# A nanobody against a Mycoplasmopsis ABM domain-containing protein

A tryptophan marks this site on the ABM domain-containing protein from Mycoplasmopsis, a largely helical surface where leucines lie among glutamates and lysines. The binder was a 120-residue nanobody, numbered here sequentially rather than by an antibody scheme. All structures and outcomes below are a model's predictions, not verified by measurement.

Target: MIYAIFRKVKIKLESKSIFEKTVSLWIDEVKKEEYNLSFDGYWVNDNTFIFMERWSTLEKYKKFAKKEEVILQWKSLAKYFSEEIKTYEGNTIC

Starting nanobody: QVQLQESGGGLVQPGGSLRLSCAASGSIFRSGYSGWYRQTPGNQRELVATIWGGNITGYADSLKGRFTISRENAENTVYLQMNSLKPEDTAIYYCKYRPPIGRRGRIDYWGQGTQVTVSS

Predicted complex (target, then binder):
Amino acid sequence: MIYAIFRKVKIKLESKSIFEKTVSLWIDEVKKEEYNLSFDGYWVNDNTFIFMERWSTLEKYKKFAKKEEVILQWKSLAKYFSEEIKTYEGNTIC
Amino acid sequence: QVQLQESGGGLVQPGGSLRLSCAASGSIFRSGYSGWYRQTPGNQRELVATIWGGNITGYADSLKGRFTISRENAENTVYLQMNSLKPEDTAIYYCKYRPPIGRRGRIDYWGQGTQVTVSS
Repeated sequence: MIYAIFRKVKIKLESKSIFEKTVSLWIDEVKKEEYNLSFDGYWVNDNTFIFMERWSTLEKYKKFAKKEEVILQWKSLAKYFSEEIKTYEGNTIC
Repeated sequence: QVQLQESGGGLVQPGGSLRLSCAASGSIFRSGYSGWYRQTPGNQRELVATIWGGNITGYADSLKGRFTISRENAENTVYLQMNSLKPEDTAIYYCKYRPPIGRRGRIDYWGQGTQVTVSS
């Protein structure tokens, strides 16, 4: 039905403020994509941040996510991460 | 419909600087994605720098602060400031523009390229 992505990241303490500003702008850009249904980010504690994305289909998500400029932007954000991203993704039930 | 023209390339010594310009003509929406790419003979184009709406920028890791992308919306122009140039920066530099998503979306426009040569 729809495709959901959940990403859990830990943010370097010294980068928290710049990360929060930067990620907010990135979320706004991704939400302009026609097939993005939602994209939210939130803190679950003082250094752990969650990304939640919903896309109309896996195919539409992959077409966007494979673009070099999108990959580069995620790499730029990853400079603020202190640990590997934990990612879970899949089709929703119904 | 949109035409992109790069300029500002040329021959420069190592350690020098150049500023590339990508001027857009035609009716285009100024927000959206713009990027600079470069290509050496026998290789694929590689992404150098990106600028999105809200002026979010991204850079290839190998550039480590030597290049700065910017956009002047009043002039329909995207710039790449290139400092501390090295011989390995020698390439043809291309700009790319993708308008904001609309009914026809996913139209990528490319410039013709401008040569940058870094040599002593």

At the start, the binder's CDR2 laid Trp52 and Ile56 against the target's Trp26, and Trp52 hydrogen-bonded to the target's Gln73. The target's Glu69 packed against binder Tyr33 and formed salt bridges with Lys96 and Arg98 of CDR3. Each mutant was built on the running best and compared with it.

## Ile56Val

The predicted consequence of Ile56Val for complex formation was a large loss. In CDR2, isoleucine had packed against the target's Leu25, Trp26 and Gln73; with valine, no reliable pose emerged. One carbon shorter, it probably could not reach far enough into this mostly hydrophobic patch.

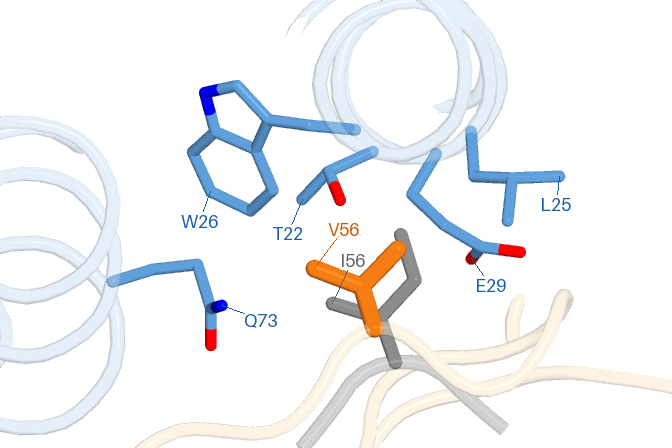
Ile56Val near the target's Leu25, Trp26 and Gln73, with the old side chain gray, the new one orange and target residues blue. Only one of the repeated predictions is pictured each time, with dashes for its possible hydrogen bonds; the discussion ignores those that don't recur across predictions.

## Gly54Asp and Lys96Arg

Carrying Gly54Asp and Lys96Arg, the binder was severely impaired in predicted binding and could not be placed with confidence. Gly54 in CDR2 had grazed the target's Leu25 and Glu29, while Lys96 had paired with its Glu69. Aspartate might repel Glu29, or the bulkier arginine might fit poorly, but the effects could not be separated.

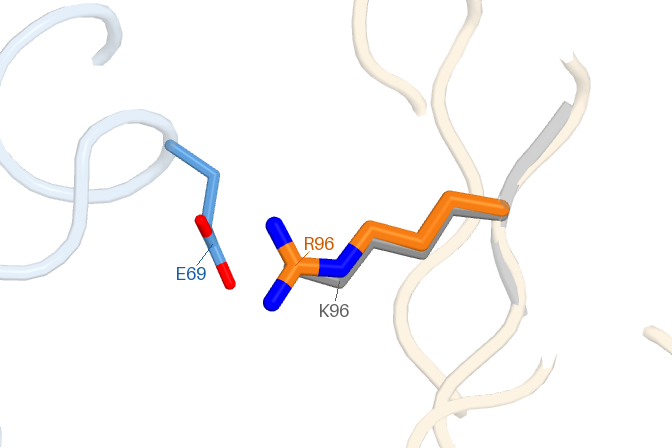
Lys96Arg beside the target's Glu69, with the mutant laid onto the earlier pose.

## Asn55Tyr

The Asn55Tyr mutant was expected to bind more weakly than the running best. Neither side chain at this CDR2 position held a steady contact, so the cost seemed indirect. Binder Trp52 and Gly53 lost their hydrogen bonds to the target's Gln73 and Glu29, and new ones from binder Ser31 to Glu29 and Lys32 apparently did not compensate.

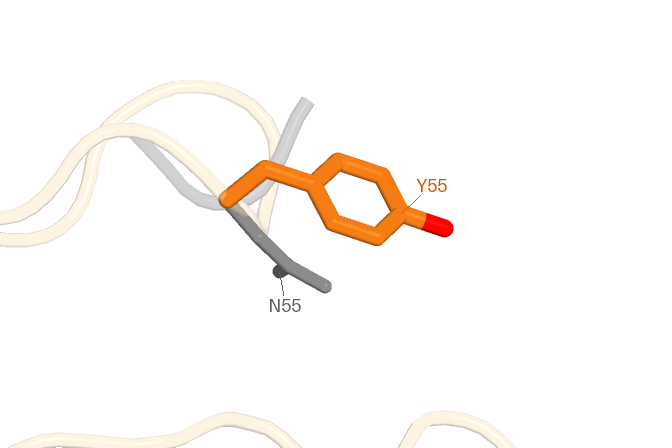
Asn55Tyr, with no target residue near enough to draw.

## Ile56Tyr

For Ile56Tyr, the model gave greatly impaired binding. Isoleucine's packing on the target's Leu25, Trp26 and Gln73 gave way to an uncertain pose. Taken with valine, this suggested a space of fairly strict dimensions, too tight for an aromatic ring.

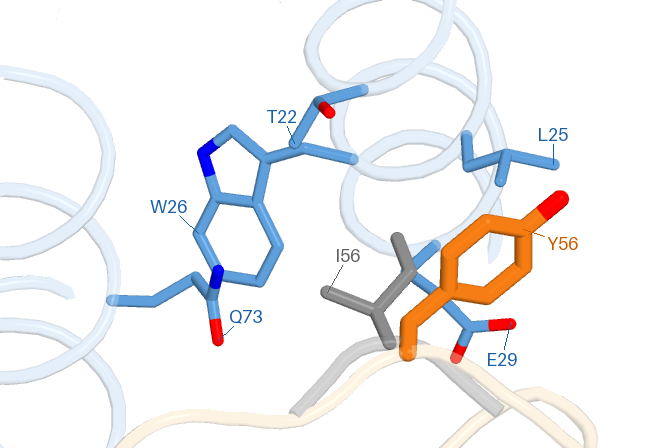
Ile56Tyr laid onto the earlier pose, near the target's Leu25, Trp26 and Gln73.

## Pro100Ser and Ile101Pro

Together, Pro100Ser and Ile101Pro were favorable for predicted binding, and this mutant became the running best. In CDR3, Pro100 had made no lasting contact, whereas serine brushed the target's Lys32. Residue 101 shifted its packing from the target's Glu33 and Glu34 to Lys32 and Glu33. Moving the proline may have reshaped the loop, though this mutant alone could not apportion the credit.

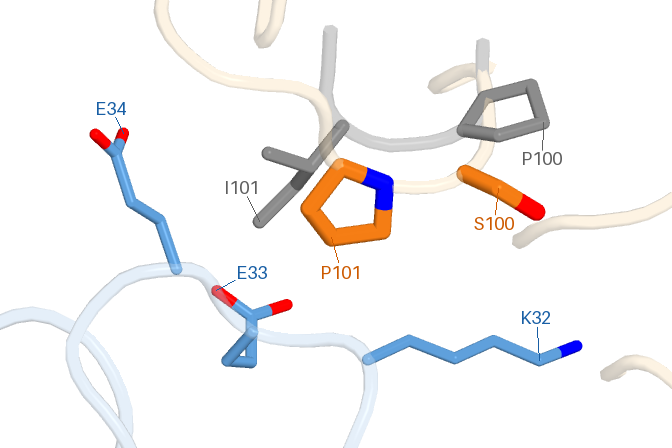
Pro100Ser and Ile101Pro beside the target's Lys32, Glu33 and Glu34.

## Tyr33Ser

Under Tyr33Ser, modelled binding was far worse. The CDR1 tyrosine had rested against the target's Glu69, and with serine the model found no convincing complex. A small hydroxyl side chain presumably could not replace the ring's broad packing surface.

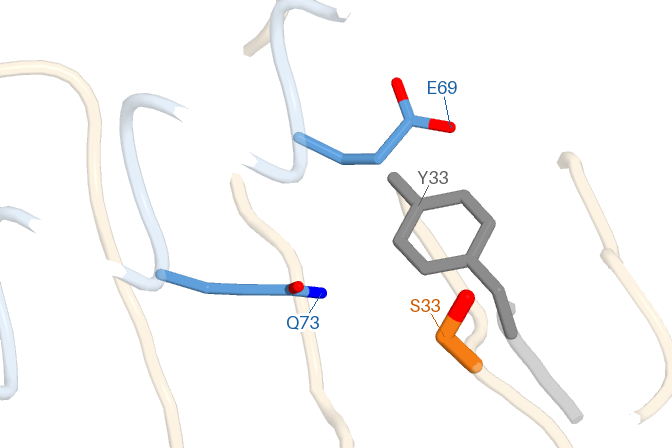
Tyr33Ser near the target's Glu69 and Gln73.

## Ser31Tyr

Ser31Tyr brought a predicted loss in complex formation. The CDR1 serine had lightly touched the target's Lys32; tyrosine made no steady contact, and binder Pro101 also came off that lysine. Binder Ile56 gained packing and Thr57 a backbone hydrogen bond, both with the target's Gln73, but the ring may have disturbed the Lys32 edge more than these repaid.

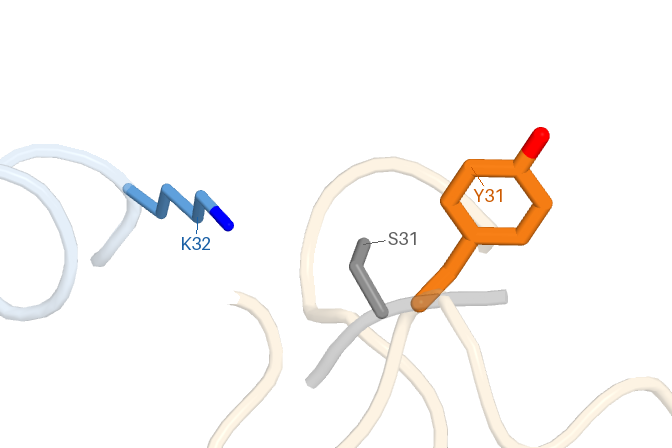
Ser31Tyr beside the target's Lys32.

## Tyr33Trp

Carrying Tyr33Trp, the binder was essentially unchanged in predicted binding, and tyrosine stayed. Tryptophan also packed on the target's Glu69, consistent with a need for an aromatic face. Binder Lys96 lost its salt bridge to Glu69, perhaps offset by a backbone hydrogen bond from binder Gly54 to the target's Glu29 and by Ile56 packing on the target's Thr22 and Gln73.

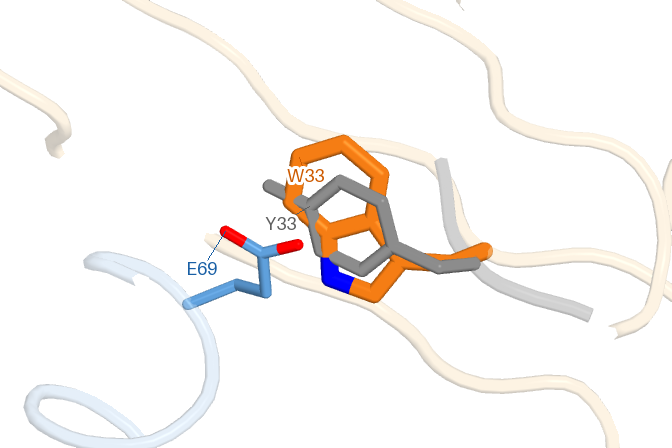
Tyr33Trp against the target's Glu69.

## Gly54His

The Gly54His mutant was expected to show weaker binding than the running best. Glycine had skimmed the target's Leu25 and Glu29, histidine only Glu29. Binder Trp52 and Gly53 lost their hydrogen bonds to the target's Gln73 and Glu29, and Ile56 left Trp26, although new packing formed on Gln73 and Glu29. The CDR2 turn probably relied on glycine's small size or backbone freedom.

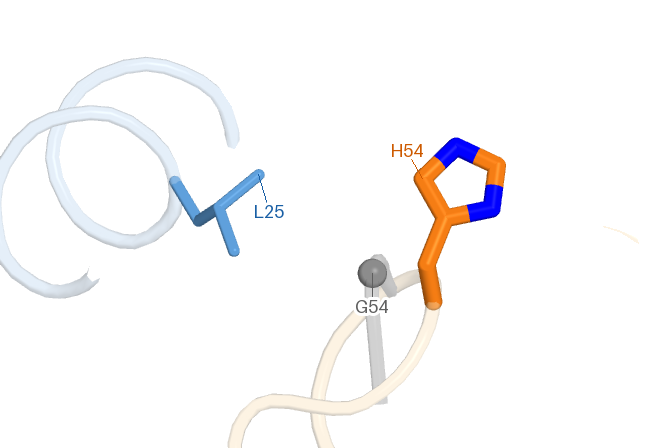
Gly54His near the target's Leu25.

## Gly58Ala

For Gly58Ala, the model returned improved binding, and the mutation was carried forward. This CDR2 glycine had only glancing contact with the target's Leu72, Gln73 and Ser76, whereas alanine packed on Leu72 and Gln73. The methyl group likely filled a small gap against the helix.

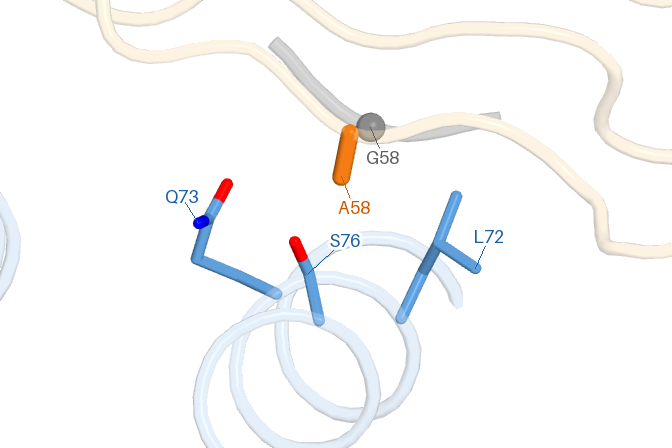
Gly58Ala facing the target's Leu72, Gln73 and Ser76.

## Gly53Leu and Tyr59Val

Gly53Leu with Tyr59Val was strongly unfavorable in the prediction, leaving no dependable pose. In CDR2, the Gly53 backbone had hydrogen-bonded to the target's Glu29, and Tyr59 had just reached its Leu72. Leucine could have crowded that close backbone approach, but the loss of the tyrosine might equally have mattered.

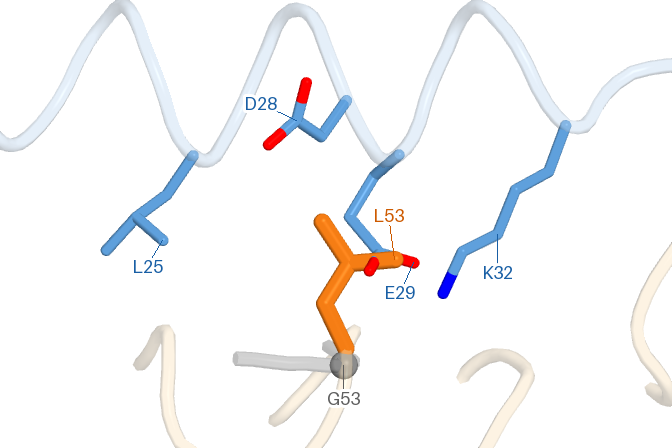
Gly53Leu laid onto the earlier pose, near the target's Leu25, Asp28, Glu29 and Lys32.

## Pro101Ile

Under Pro101Ile, computed binding was practically unaffected, and proline was retained. Proline had packed on the target's Lys32, while the restored isoleucine made no stable contact. That packing therefore seemed dispensable, hinting that the earlier CDR3 gain owed more to Pro100Ser.

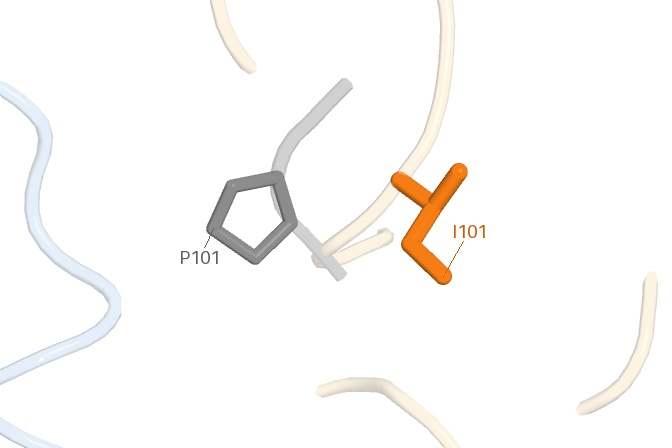
Pro101Ile, with the old binder laid onto the new pose and no target residue within drawing range.

## Ile56Leu

The predicted consequence of Ile56Leu was a gain in complex formation, making it the running best. Leucine kept isoleucine's packing on the target's Leu25, Trp26 and Gln73 but gave up Thr22, so the contacts alone did not explain the gain. With the same volume branched farther from the backbone, it may have fitted a space for which valine was too short and tyrosine too large.

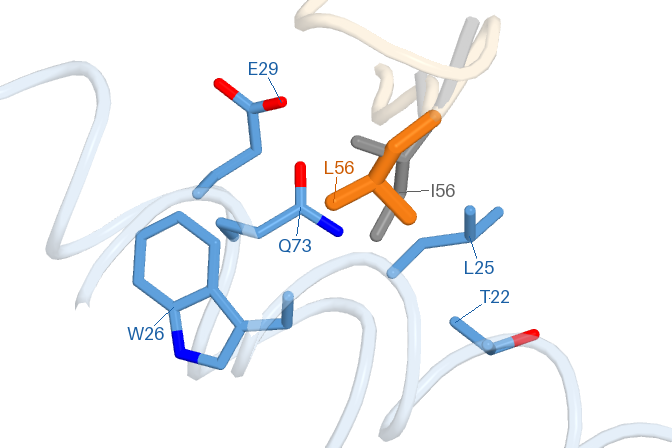
Ile56Leu among the target's Thr22, Leu25, Trp26 and Gln73.

## Ala58Met and Tyr59Trp

Carrying Ala58Met and Tyr59Trp, the binder was badly impaired in predicted binding, with no well-defined pose. Ala58 had packed on the target's Leu72 and Gln73, and Tyr59 had grazed Leu72. Methionine may have overfilled a gap suited to a methyl group, although tryptophan could also have been responsible.

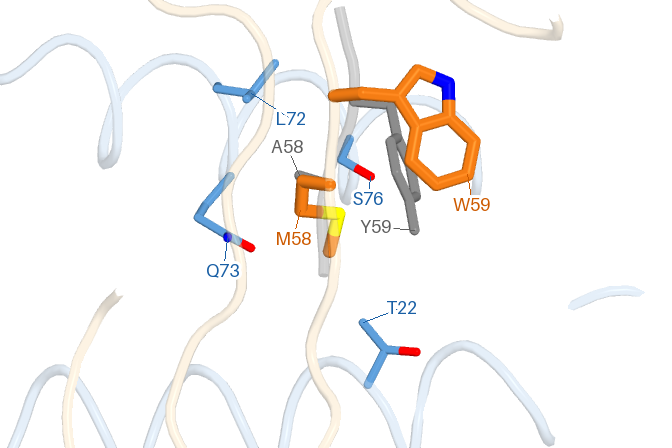
Ala58Met and Tyr59Trp near the target's Thr22, Leu72, Gln73 and Ser76.

## Tyr33Asp and Thr57Glu

The Tyr33Asp and Thr57Glu mutant was expected to bind far more weakly than the running best. Residue 33 exchanged packing on the target's Glu69 for a like-charge approach to its Glu29, while residue 57 in CDR2 still only brushed its Gln73 and Ser76. Contacts around Gln73 rearranged, costing binder Trp52 its hydrogen bond, and framework Asp61 lost its salt bridge to the target's Lys79. Replacing a ring with an acid beside target glutamates was the likelier cause, though it was not tested alone.

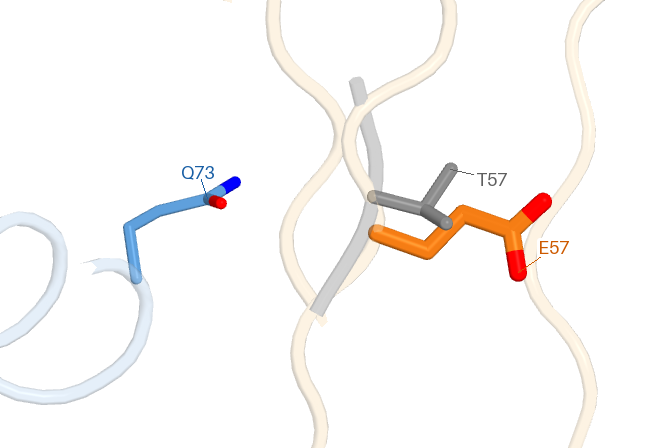
Thr57Glu beside the target's Gln73.

## Arg104Phe

For Arg104Phe, the model showed virtually unaltered binding, and arginine remained. This CDR3 residue had made a backbone hydrogen bond to the target's Glu34, whereas phenylalanine held no steady contact. The bond to this target loop apparently contributed little.

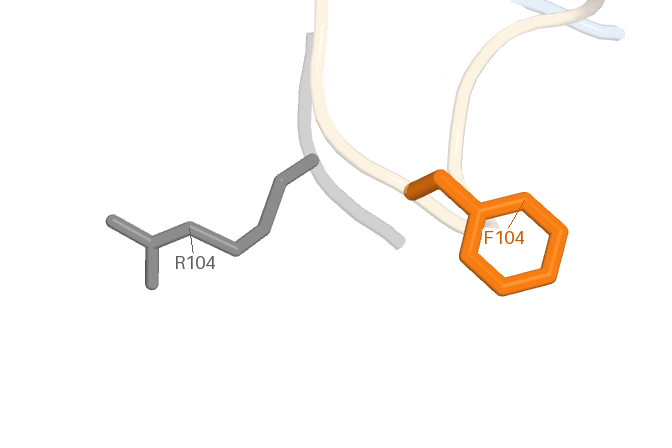
Arg104Phe, with the old binder laid onto the new pose and no target residue close enough to show.

## Pro101Glu and Arg104Lys

Pro101Glu with Arg104Lys had no appreciable predicted effect, and neither was kept. Glutamate lost proline's packing on the target's Lys32, while lysine traded arginine's backbone hydrogen bond for packing and a salt bridge with the target's Glu34. The changes may have cancelled, or such peripheral contacts may simply have counted for little.

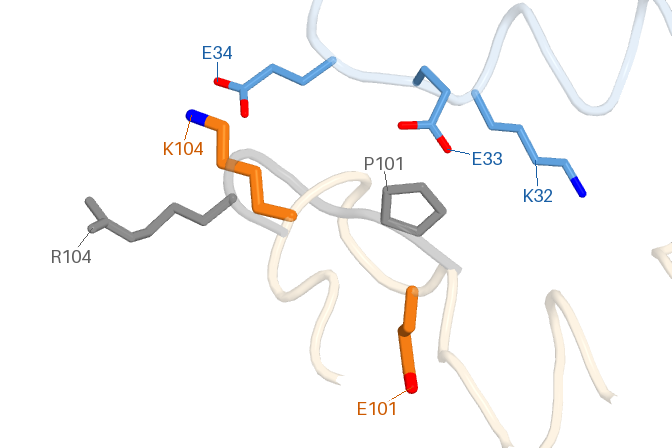
Pro101Glu and Arg104Lys near the target's Lys32, Glu33 and Glu34.

## The final design

The overall best combined Ile56Leu, Gly58Ala, Pro100Ser and Ile101Pro. It was predicted to bind far better than the starting nanobody, with a confidently modelled interface.

Final nanobody: QVQLQESGGGLVQPGGSLRLSCAASGSIFRSGYSGWYRQTPGNQRELVATIWGGNLTAYADSLKGRFTISRENAENTVYLQMNSLKPEDTAIYYCKYRPSPGRRGRIDYWGQGTQVTVSS

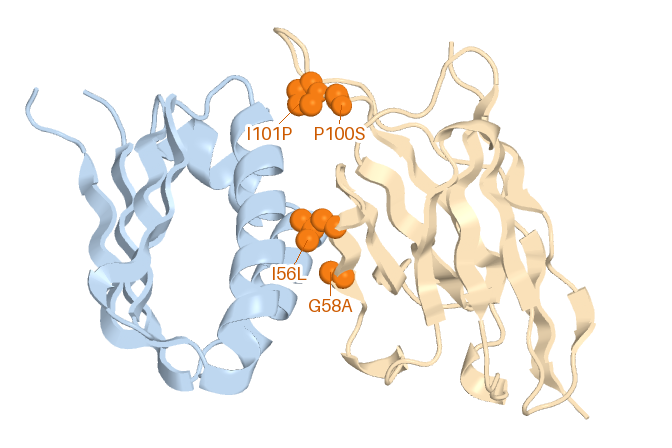
The final complex, with the target pale blue, the binder pale orange and side chains that differ from the start as orange spheres.

## What this target wants

The predictions favored a closely fitted CDR2 against the target's helices. Binder position 56 did best with leucine on the target's Leu25, Trp26 and Gln73, and position 58 with alanine on its Leu72 and Gln73. Binder Trp52, never itself mutated, spanned the target's Trp26, Glu29 and Glu69, and its hydrogen bond to Gln73 was missing from several poorer mutants.

Around the target's Glu69, the model favored an aromatic residue at binder position 33. Binder Lys96 and Arg98 supplied complementary charge, while framework Leu47 packed nearby and Asp61 paired with the target's Lys75 and Lys79. In CDR3, serine at 100 accompanied a gain, and positions 101 and 104 tolerated varied side chains.

The predictions argued against valine or tyrosine at binder position 56, losing the ring at 33, and bulky residues at 31, 54 or 55. On the weaker evidence of paired mutations, they also discouraged enlarging Gly53 or Ala58, replacing Tyr59, and placing acids near the target's Glu29.